Student: The target is a WXG100 family type VII secretion target from Streptomyces.

Target sequence: MPGLTRSEESATRNGISSTEEAFSNIQVCRQDVENTKMNLGNSYGGSDGKKYQELLQQWDDQAEVISKNLNDVISTLNETLRQNNLTQGSQQEAVDQEFSQAQSIFDSLRG

Starting design, a 94-residue minibinder: SKKEELFKELEELIEEYEKTEDEEKKKEILSKIQKLMAEFLKNVDIKGLSDNDQIEKLEIEAKVVMIVAEAAKRIMFTEEELELLKKNLKLLNQ

Co-folded model of the target and the binder:
């Protein structure tokens, strides 16, 4: 049965990696949308500009929900690996905690 | 189901967007697509799925929101973006 355990571990690590990539890509996209929203405030001061700024804010609210769901899955899979990882453990936990902290700091800067 | 009803409404809006040539009308439809997409995604059930299935669905949701973000920056969908959006929404509706 060790092969099934290795296969499940490998799939979990691949899932974490792809999910972290999706999370990072959304944060980059959120930054681009925020910049666009701010430029609309500077360039279009009329009701059309404000209507579009509200649309982009609604988009970001949804992007944040998806980002939180991705981050929750990442945390769950890392905890699963920690509980099931036989001997390699403590250094991976430190890396995972740093990732979660970086995400929180990034969200705070965006506001 | 609510998810399937929202999906059908999204398909109709995307088709309407493709048929419309008036730029101001296209902007209105884009706004409706974004709002309806948000409601559709709330109705995609992730709870109760295996971890791998949750990952797969969340990655598709991420693609959907990023496609809409690119269109929103230009206030216009390209044909390619609409095709990708339809494809990924269909995967989520399954």
């Amino acid at each position: 049965m060790p092969g099934l355990t290795r296969s499940e571990e490998s799939a979990t690590r691949n899932g974490i990696s792809s999910t972290e990539e999706a999370f990072s890509n959304i944060q980059v996209c959120r930054q681009d949308v925020e910049n666009t929203k701010m430029n609309l405030g500077n360039s279009y001061g009329g009701s059309d500009g404000k209507k579009y700024q509200e649309l982009l804010q609604q988009w970001d609210d949804q992007a944040e929900v998806i980002s939180k769901n991705l981050n929750d899955v990442i945390s769950t899979l890392n905890e699963t690996l920690r509980q099931n990882n036989l001997t390699q453990g403590s250094q991976q936990e430190a890396v995972d905690q740093e990732f979660s902290q970086a995400q929180s700091i990034f969200d705070s800067l965006r506001g | 189901s609510k998810k399937e009803e929202l999906f059908k409404e999204l398909e109709e809006l995307i088709e309407e967007y493709e048929k419309t040539e008036d730029e101001e009308k296209k902007k209105e439809i884009l706004s409706k697509i974004q709002k309806l997409m948000a409601e559709f995604l709330k109705n995609v059930d992730i709870k109760g799925l295996s971890d791998n299935d949750q990952i797969e669905k969340l990655e598709i949701e991420a693609k959907v929101v990023m496609i809409v973000a690119e269109a929103a920056k230009r206030i216009m969908f390209t044909e390619e973006e609409l095709e990708l959006l339809k494809k990924n929404l269909k995967l989520l509706n399954q």

How does this design sit on the target?

Tutor: It cannot be placed with any confidence. All structures and binding effects discussed here are computed predictions, not laboratory measurements.

Student: What does Ala38→Ile do in the binder's second helix?

Tutor: Ala38 has no contacts we can trust, and the mutation is predicted to impair binding. The placement stays uncertain, so it offers no explanation.

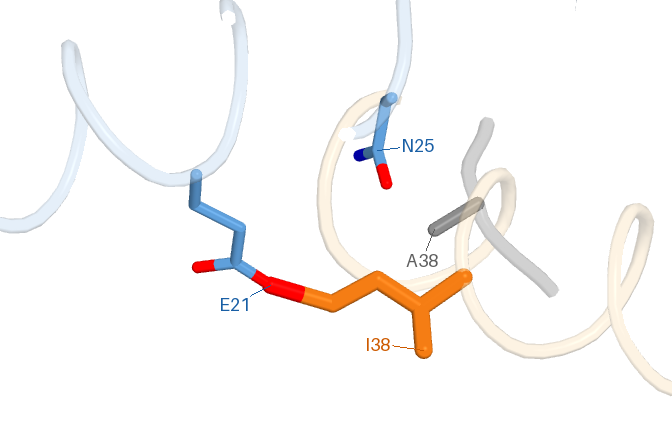
Ala38→Ile near target Glu21 and Asn25, with the old binder overlaid on the new pose, the old side chain gray, the new one orange and target residues blue. The close-ups each come from a single predicted structure, whose polar contacts are dashed; the text goes by what most predictions agree on, which may be fewer bonds.

Student: What about Val65→Asp + Ile75→Glu, in helix 3 and the following loop?

Tutor: Neither original residue has a reliable partner. The pair is predicted to impair binding, and no clear pose emerges. Exchanging two hydrophobic side chains for acids might disturb packing.

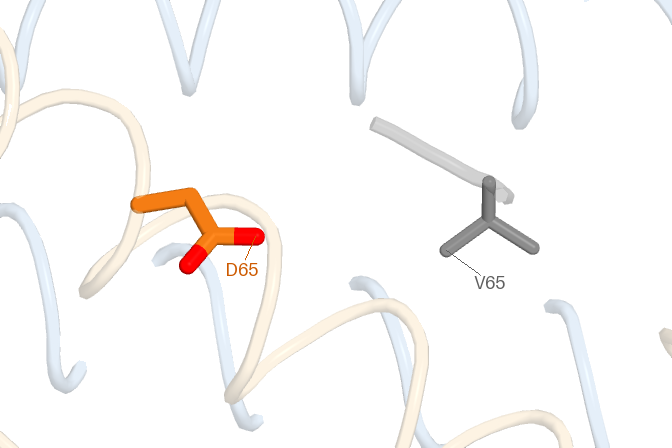
Val65→Asp, with the old binder overlaid on the new pose and no target residue close enough to draw.

Student: And Glu59→Pro in helix 3?

Tutor: What Glu59 touches is unknown. Proline is predicted to impair binding, with the pose still unresolved. It lacks a backbone NH for hydrogen bonding and may disrupt the helix.

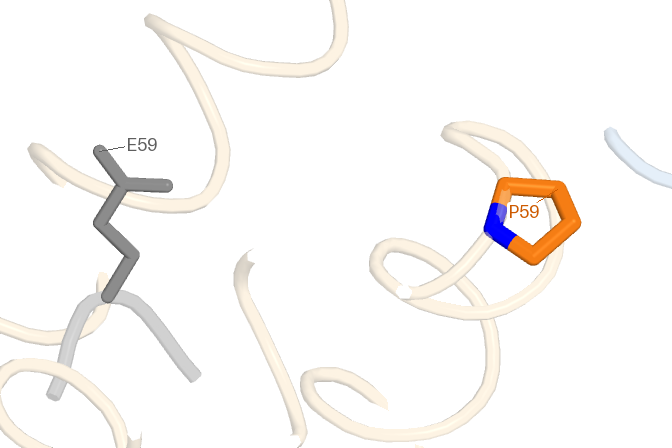
Glu59→Pro, with the old binder overlaid on the new pose and no target residue nearby.

Student: How does Met66→Tyr fare in the same helix?

Tutor: Met66 likewise has no dependable contacts, and this design too is predicted to impair binding. With no trustworthy placement, the cause is unclear. The start remains the running best.

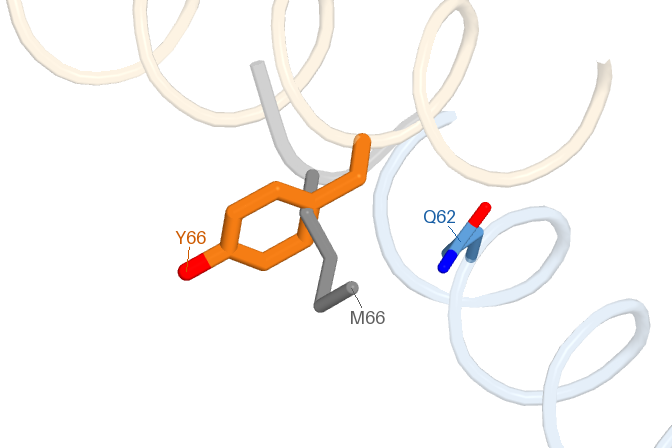
Met66→Tyr near target Gln62, with the old binder overlaid on the new pose.

Student: What happens with Asp51→Ile + Glu59→Lys + Leu92→Val, across helices 3 and 4?

Tutor: None of the old residues has an assignable contact. Together the mutations are predicted to improve binding greatly, and all three enter the running best. The binder now has a defined pose: Ile51 rests against target Val73 and Leu77, Lys59 hydrogen-bonds to target Ser18, and Val92 meets target Gln62. Isoleucine plausibly suits that hydrophobic patch better than a charged aspartate, but no single mutation can take the credit.

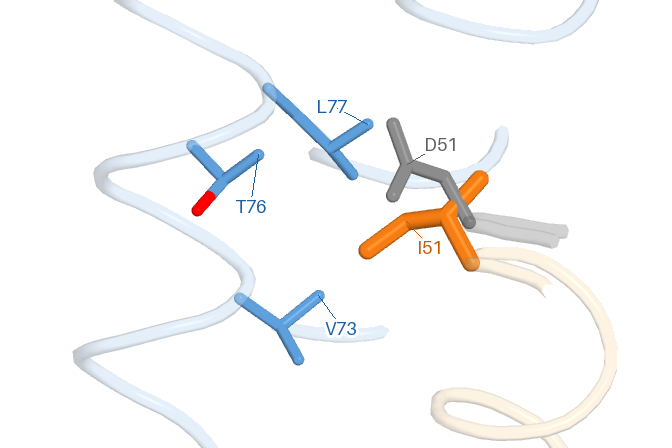
Asp51→Ile beside target Val73, Thr76 and Leu77.

Student: From there, what does Phe77→Val + Val92→Gln do?

Tutor: Phe77, in a binder loop, has a backbone hydrogen bond with target Tyr52, while Val92 touches target Gln62. The pair is predicted to impair binding severely, and the pose becomes uncertain. Lost hydrophobic packing at either site could be responsible.

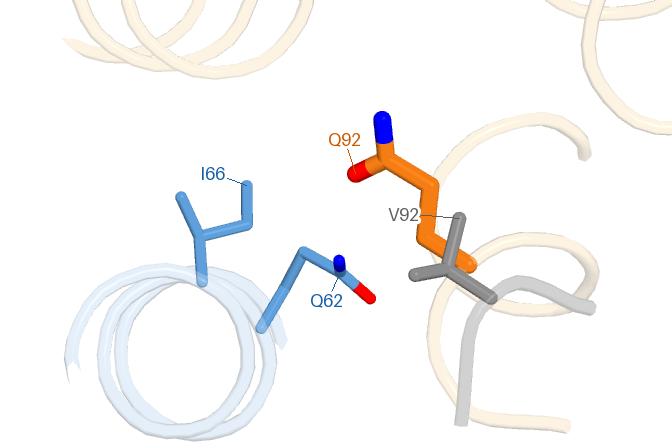
Val92→Gln beside target Gln62 and Ile66.

Student: And Lys73→Ile in helix 3?

Tutor: Lys73 forms a salt bridge with target Asp32 and lies against target Thr36. Replacing it is predicted to impair binding sharply. No reliable pose survives, which suggests that the long, positive side chain helps anchor the binder.

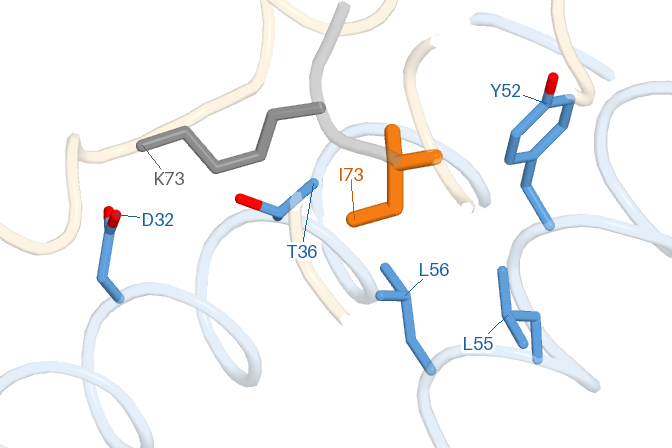
Lys73→Ile overlaid on the earlier pose, with target Asp32, Thr36 and Tyr52.

Student: What about Met66→Gln + Phe77→Asp + Leu85→Glu?

Tutor: Met66 touches target Asn25 and Cys29, Phe77 has its backbone bond with target Tyr52, and Leu85 in helix 4 meets target Leu55. This combination is predicted to impair binding greatly, leaving the binder without a clear placement. Making three hydrophobic residues polar probably costs packing, though their shares cannot be separated.

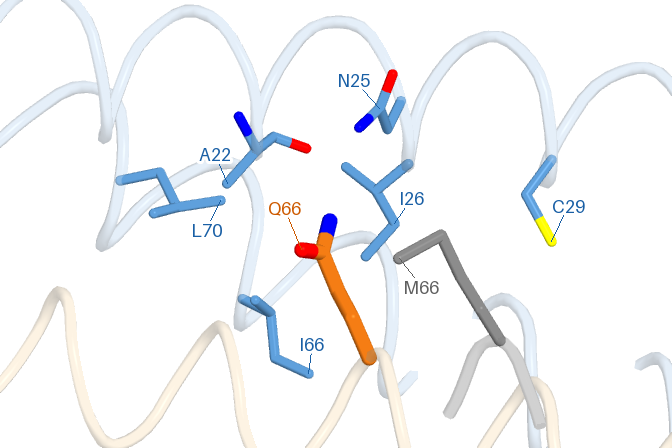
Met66→Gln overlaid on the earlier pose, with target Asn25, Ile26 and Cys29.

Student: What does Ser31→Met do in helix 2?

Tutor: Ser31 has no consistent contact with the target. Methionine is predicted to improve binding greatly and joins the running best. It has no stable partner either. Elsewhere, binder Asn93 gains target Gln62, while Ile51 loses target Leu77 and binder Ile55 loses target Gly15. These contacts do not explain the gain, although methionine's greater preference for helices might contribute.

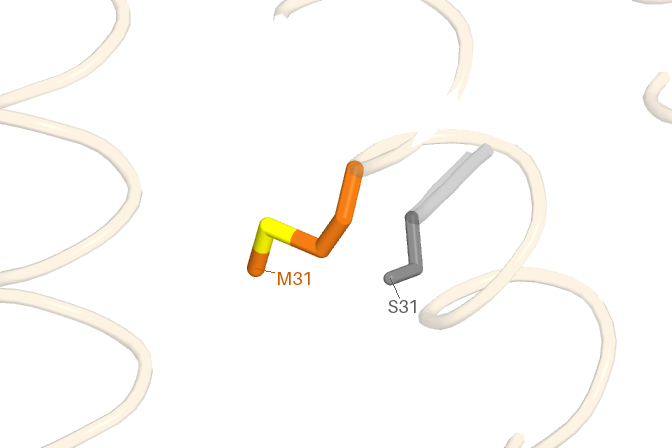
Ser31→Met, with no target residue close enough to draw.

Student: How about Ala38→Ile + Asn52→Glu?

Tutor: Neither old residue steadily touches the target. The pair is predicted to impair binding substantially. Ile38 finds no partner, and Glu52 only grazes target Ser108, Leu109 and Gly111. Other contacts are traded around target Lys51, Tyr52 and Gln62, without revealing a cause.

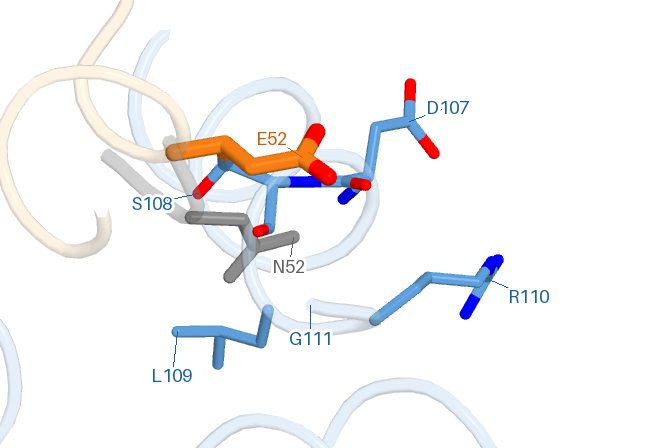
Asn52→Glu near target Asp107 through Gly111.

Student: And Ala38→Ile alone on this running best?

Tutor: Ala38 makes no lasting target contact here, yet the mutation is predicted to impair binding strongly. Ile38 makes none either. Contacts are even gained elsewhere, such as binder Met66 with target Ile26, so they leave the result unexplained.

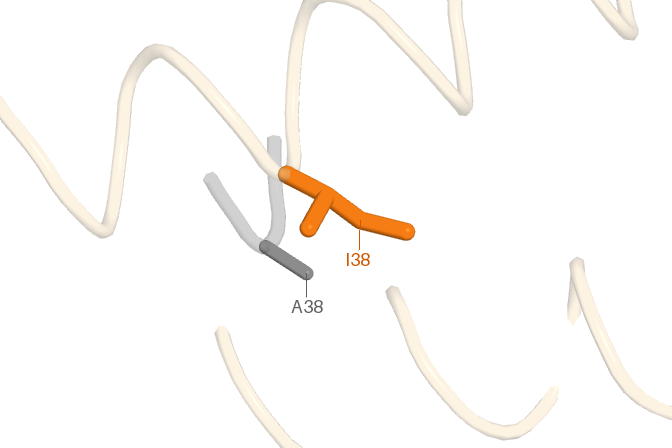
Ala38→Ile, with no target residue within drawing range.

Student: What follows from Val68→Ile + Leu82→Tyr?

Tutor: Val68 in helix 3 sits against target Trp59, and Leu82 in helix 4 against target Tyr52. The design is predicted to impair binding severely. Its pose is no longer dependable, perhaps because one or both larger side chains crowd a close fit.

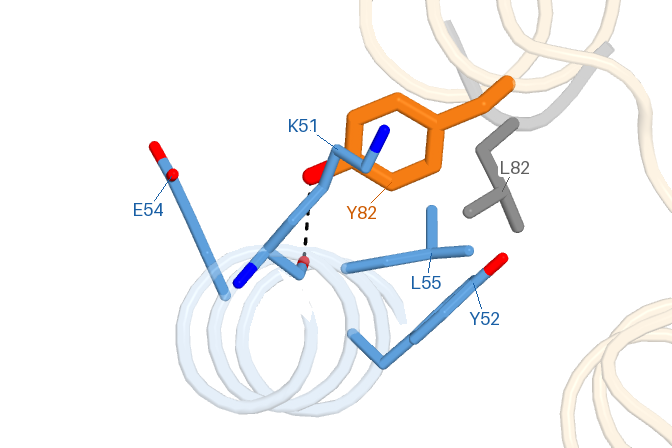
Leu82→Tyr beside target Lys51, Tyr52, Glu54 and Leu55.

Student: What about Asn52→Glu by itself?

Tutor: Asn52, in helix 3, has no regular target partner. Glutamate is predicted to impair binding greatly. It also lacks a partner, while binder Ile55 regains target Gly15. The added negative charge may be unfavorable, but the contacts do not show why.

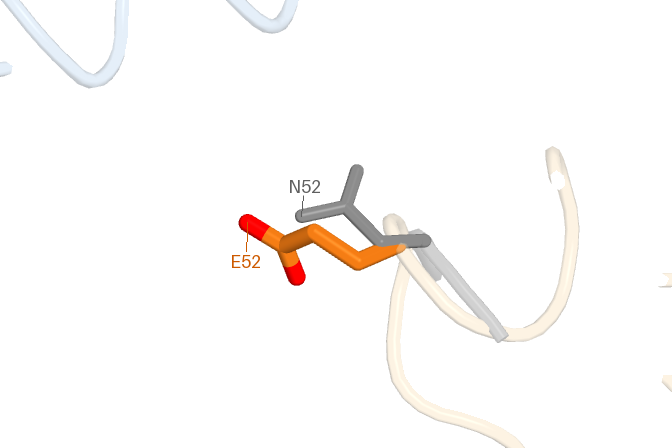
Asn52→Glu, with no target residue nearby.

Student: And Val68→Tyr + Val92→Met?

Tutor: These valines touch target Trp59 and Gln62, respectively. Changing both is predicted to impair binding heavily. Tyr68 still reaches target Trp59, but Met92 has no stable contact and binder Asn93 also loses target Gln62. Either the ring's bulk or a looser helix 4 could matter.

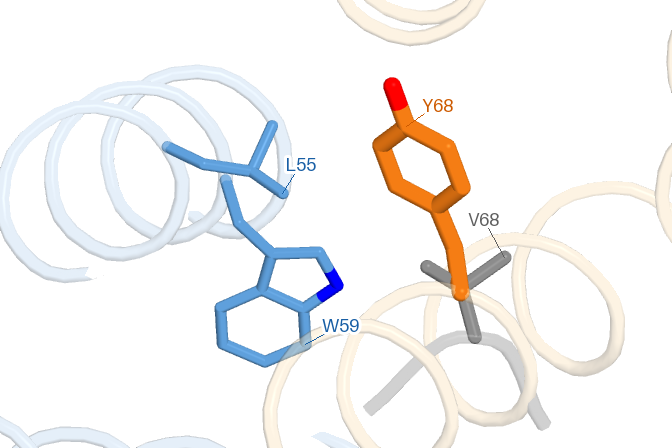
Val68→Tyr beside target Leu55 and Trp59.

Student: What does Ala38→Ile + Val92→Leu do?

Tutor: Ala38 has no steady partner, and Val92 meets target Gln62. The pair is predicted to improve binding, and both mutations enter the running best. The pose shifts, bringing helix 2 onto the target: Ile38 lies against target Gln58 and Trp59, Met31 against target Tyr52 and Leu55, and binder Gln34 against target Leu55. Leu92 has no persistent contact, and binder Glu79 and Leu82 let go of target Lys51 and Tyr52.

Since Ile38 fares poorly alongside Val92, its value seems to depend on position 92, perhaps through the shifted pose. No design isolates Val92→Leu without Ile38.

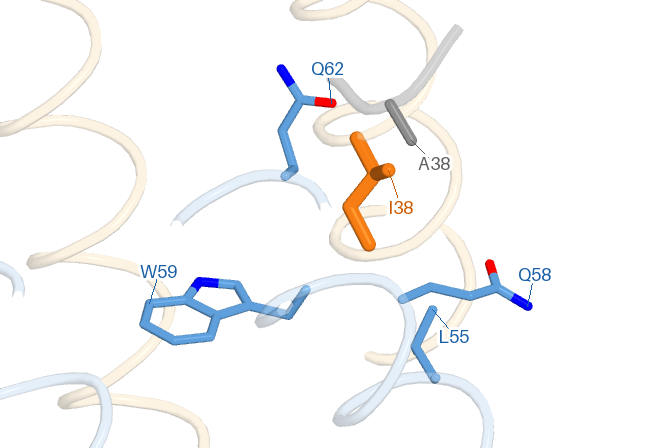
Ala38→Ile with target Leu55, Gln58, Trp59 and Gln62, the old binder overlaid on the new pose.

Student: How about Leu41→Ala + Ala69→Pro?

Tutor: Leu41 in helix 2 touches target Gln62, and Ala69 in helix 3 touches target Trp59. These mutations are predicted to impair binding greatly. Ala41 loses its contact, Pro69 meets target Val33 and Trp59, and the pose moves again. Helix 3 gains contacts, but binder Met31 and Gln34 lose their packing around target Tyr52 and Leu55. A shortened side chain, a proline-distorted helix or both may release helix 2.

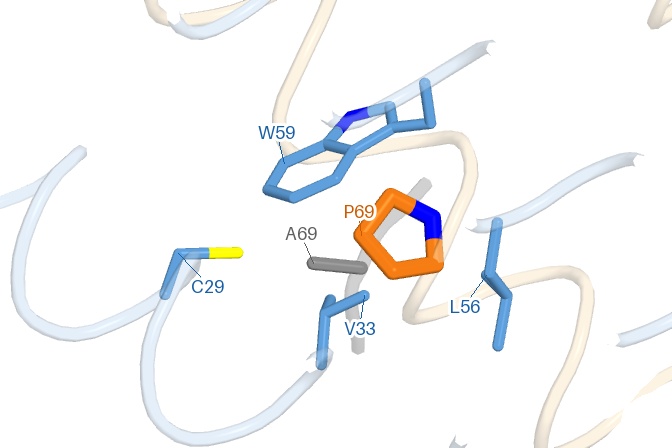
Ala69→Pro beside target Cys29, Val33, Leu56 and Trp59.

Student: Which design ranks best overall?

Tutor: The one carrying Ser31→Met + Ala38→Ile + Asp51→Ile + Glu59→Lys, with position 92 back at its starting leucine. It is predicted to improve binding greatly over the start, and its interface is modelled with confidence.

Its sequence: SKKEELFKELEELIEEYEKTEDEEKKKEILMKIQKLMIEFLKNVDIKGLSINDQIEKLKIEAKVVMIVAEAAKRIMFTEEELELLKKNLKLLNQ

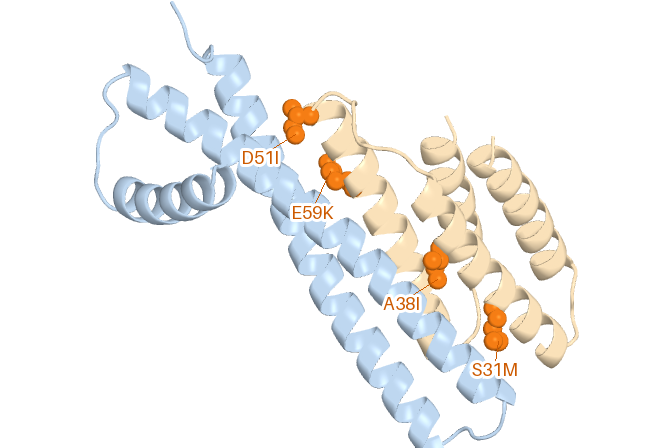
The whole final complex, with the target pale blue, the binder pale orange and side chains that differ from the start as orange spheres.

Student: So what does this target want from a binder?

Tutor: The predictions favor a mostly hydrophobic face on helices 2 and 3. Binder Met31, Ile38 and Leu41 cover the target stretch from Lys51 to Gln62, while binder Val65, Val68 and Ala69 offer compact side chains to target Trp59. Binder Ile51, Ile55 and Leu58 supply aliphatic packing around target Leu70, Val73 and Leu77, and binder Met66 meets target Asn25 and Cys29. Two polar links stand out: positive binder Lys73 with target Asp32, and binder Gln34 hydrogen-bonding to target Tyr52. Binder Lys59 is retained but is not among the final contacts.

On the binder, the predictions disfavor proline in helix 3, glutamate at 52 and replacing Lys73 with isoleucine. Less certainly, because the mutations come in groups, they disfavor extra bulk at 68 and polar replacements at 65, 66, 75, 77 and 85. They favor Ile38 only in context, with Leu92 and the other retained mutations, where it reaches the target.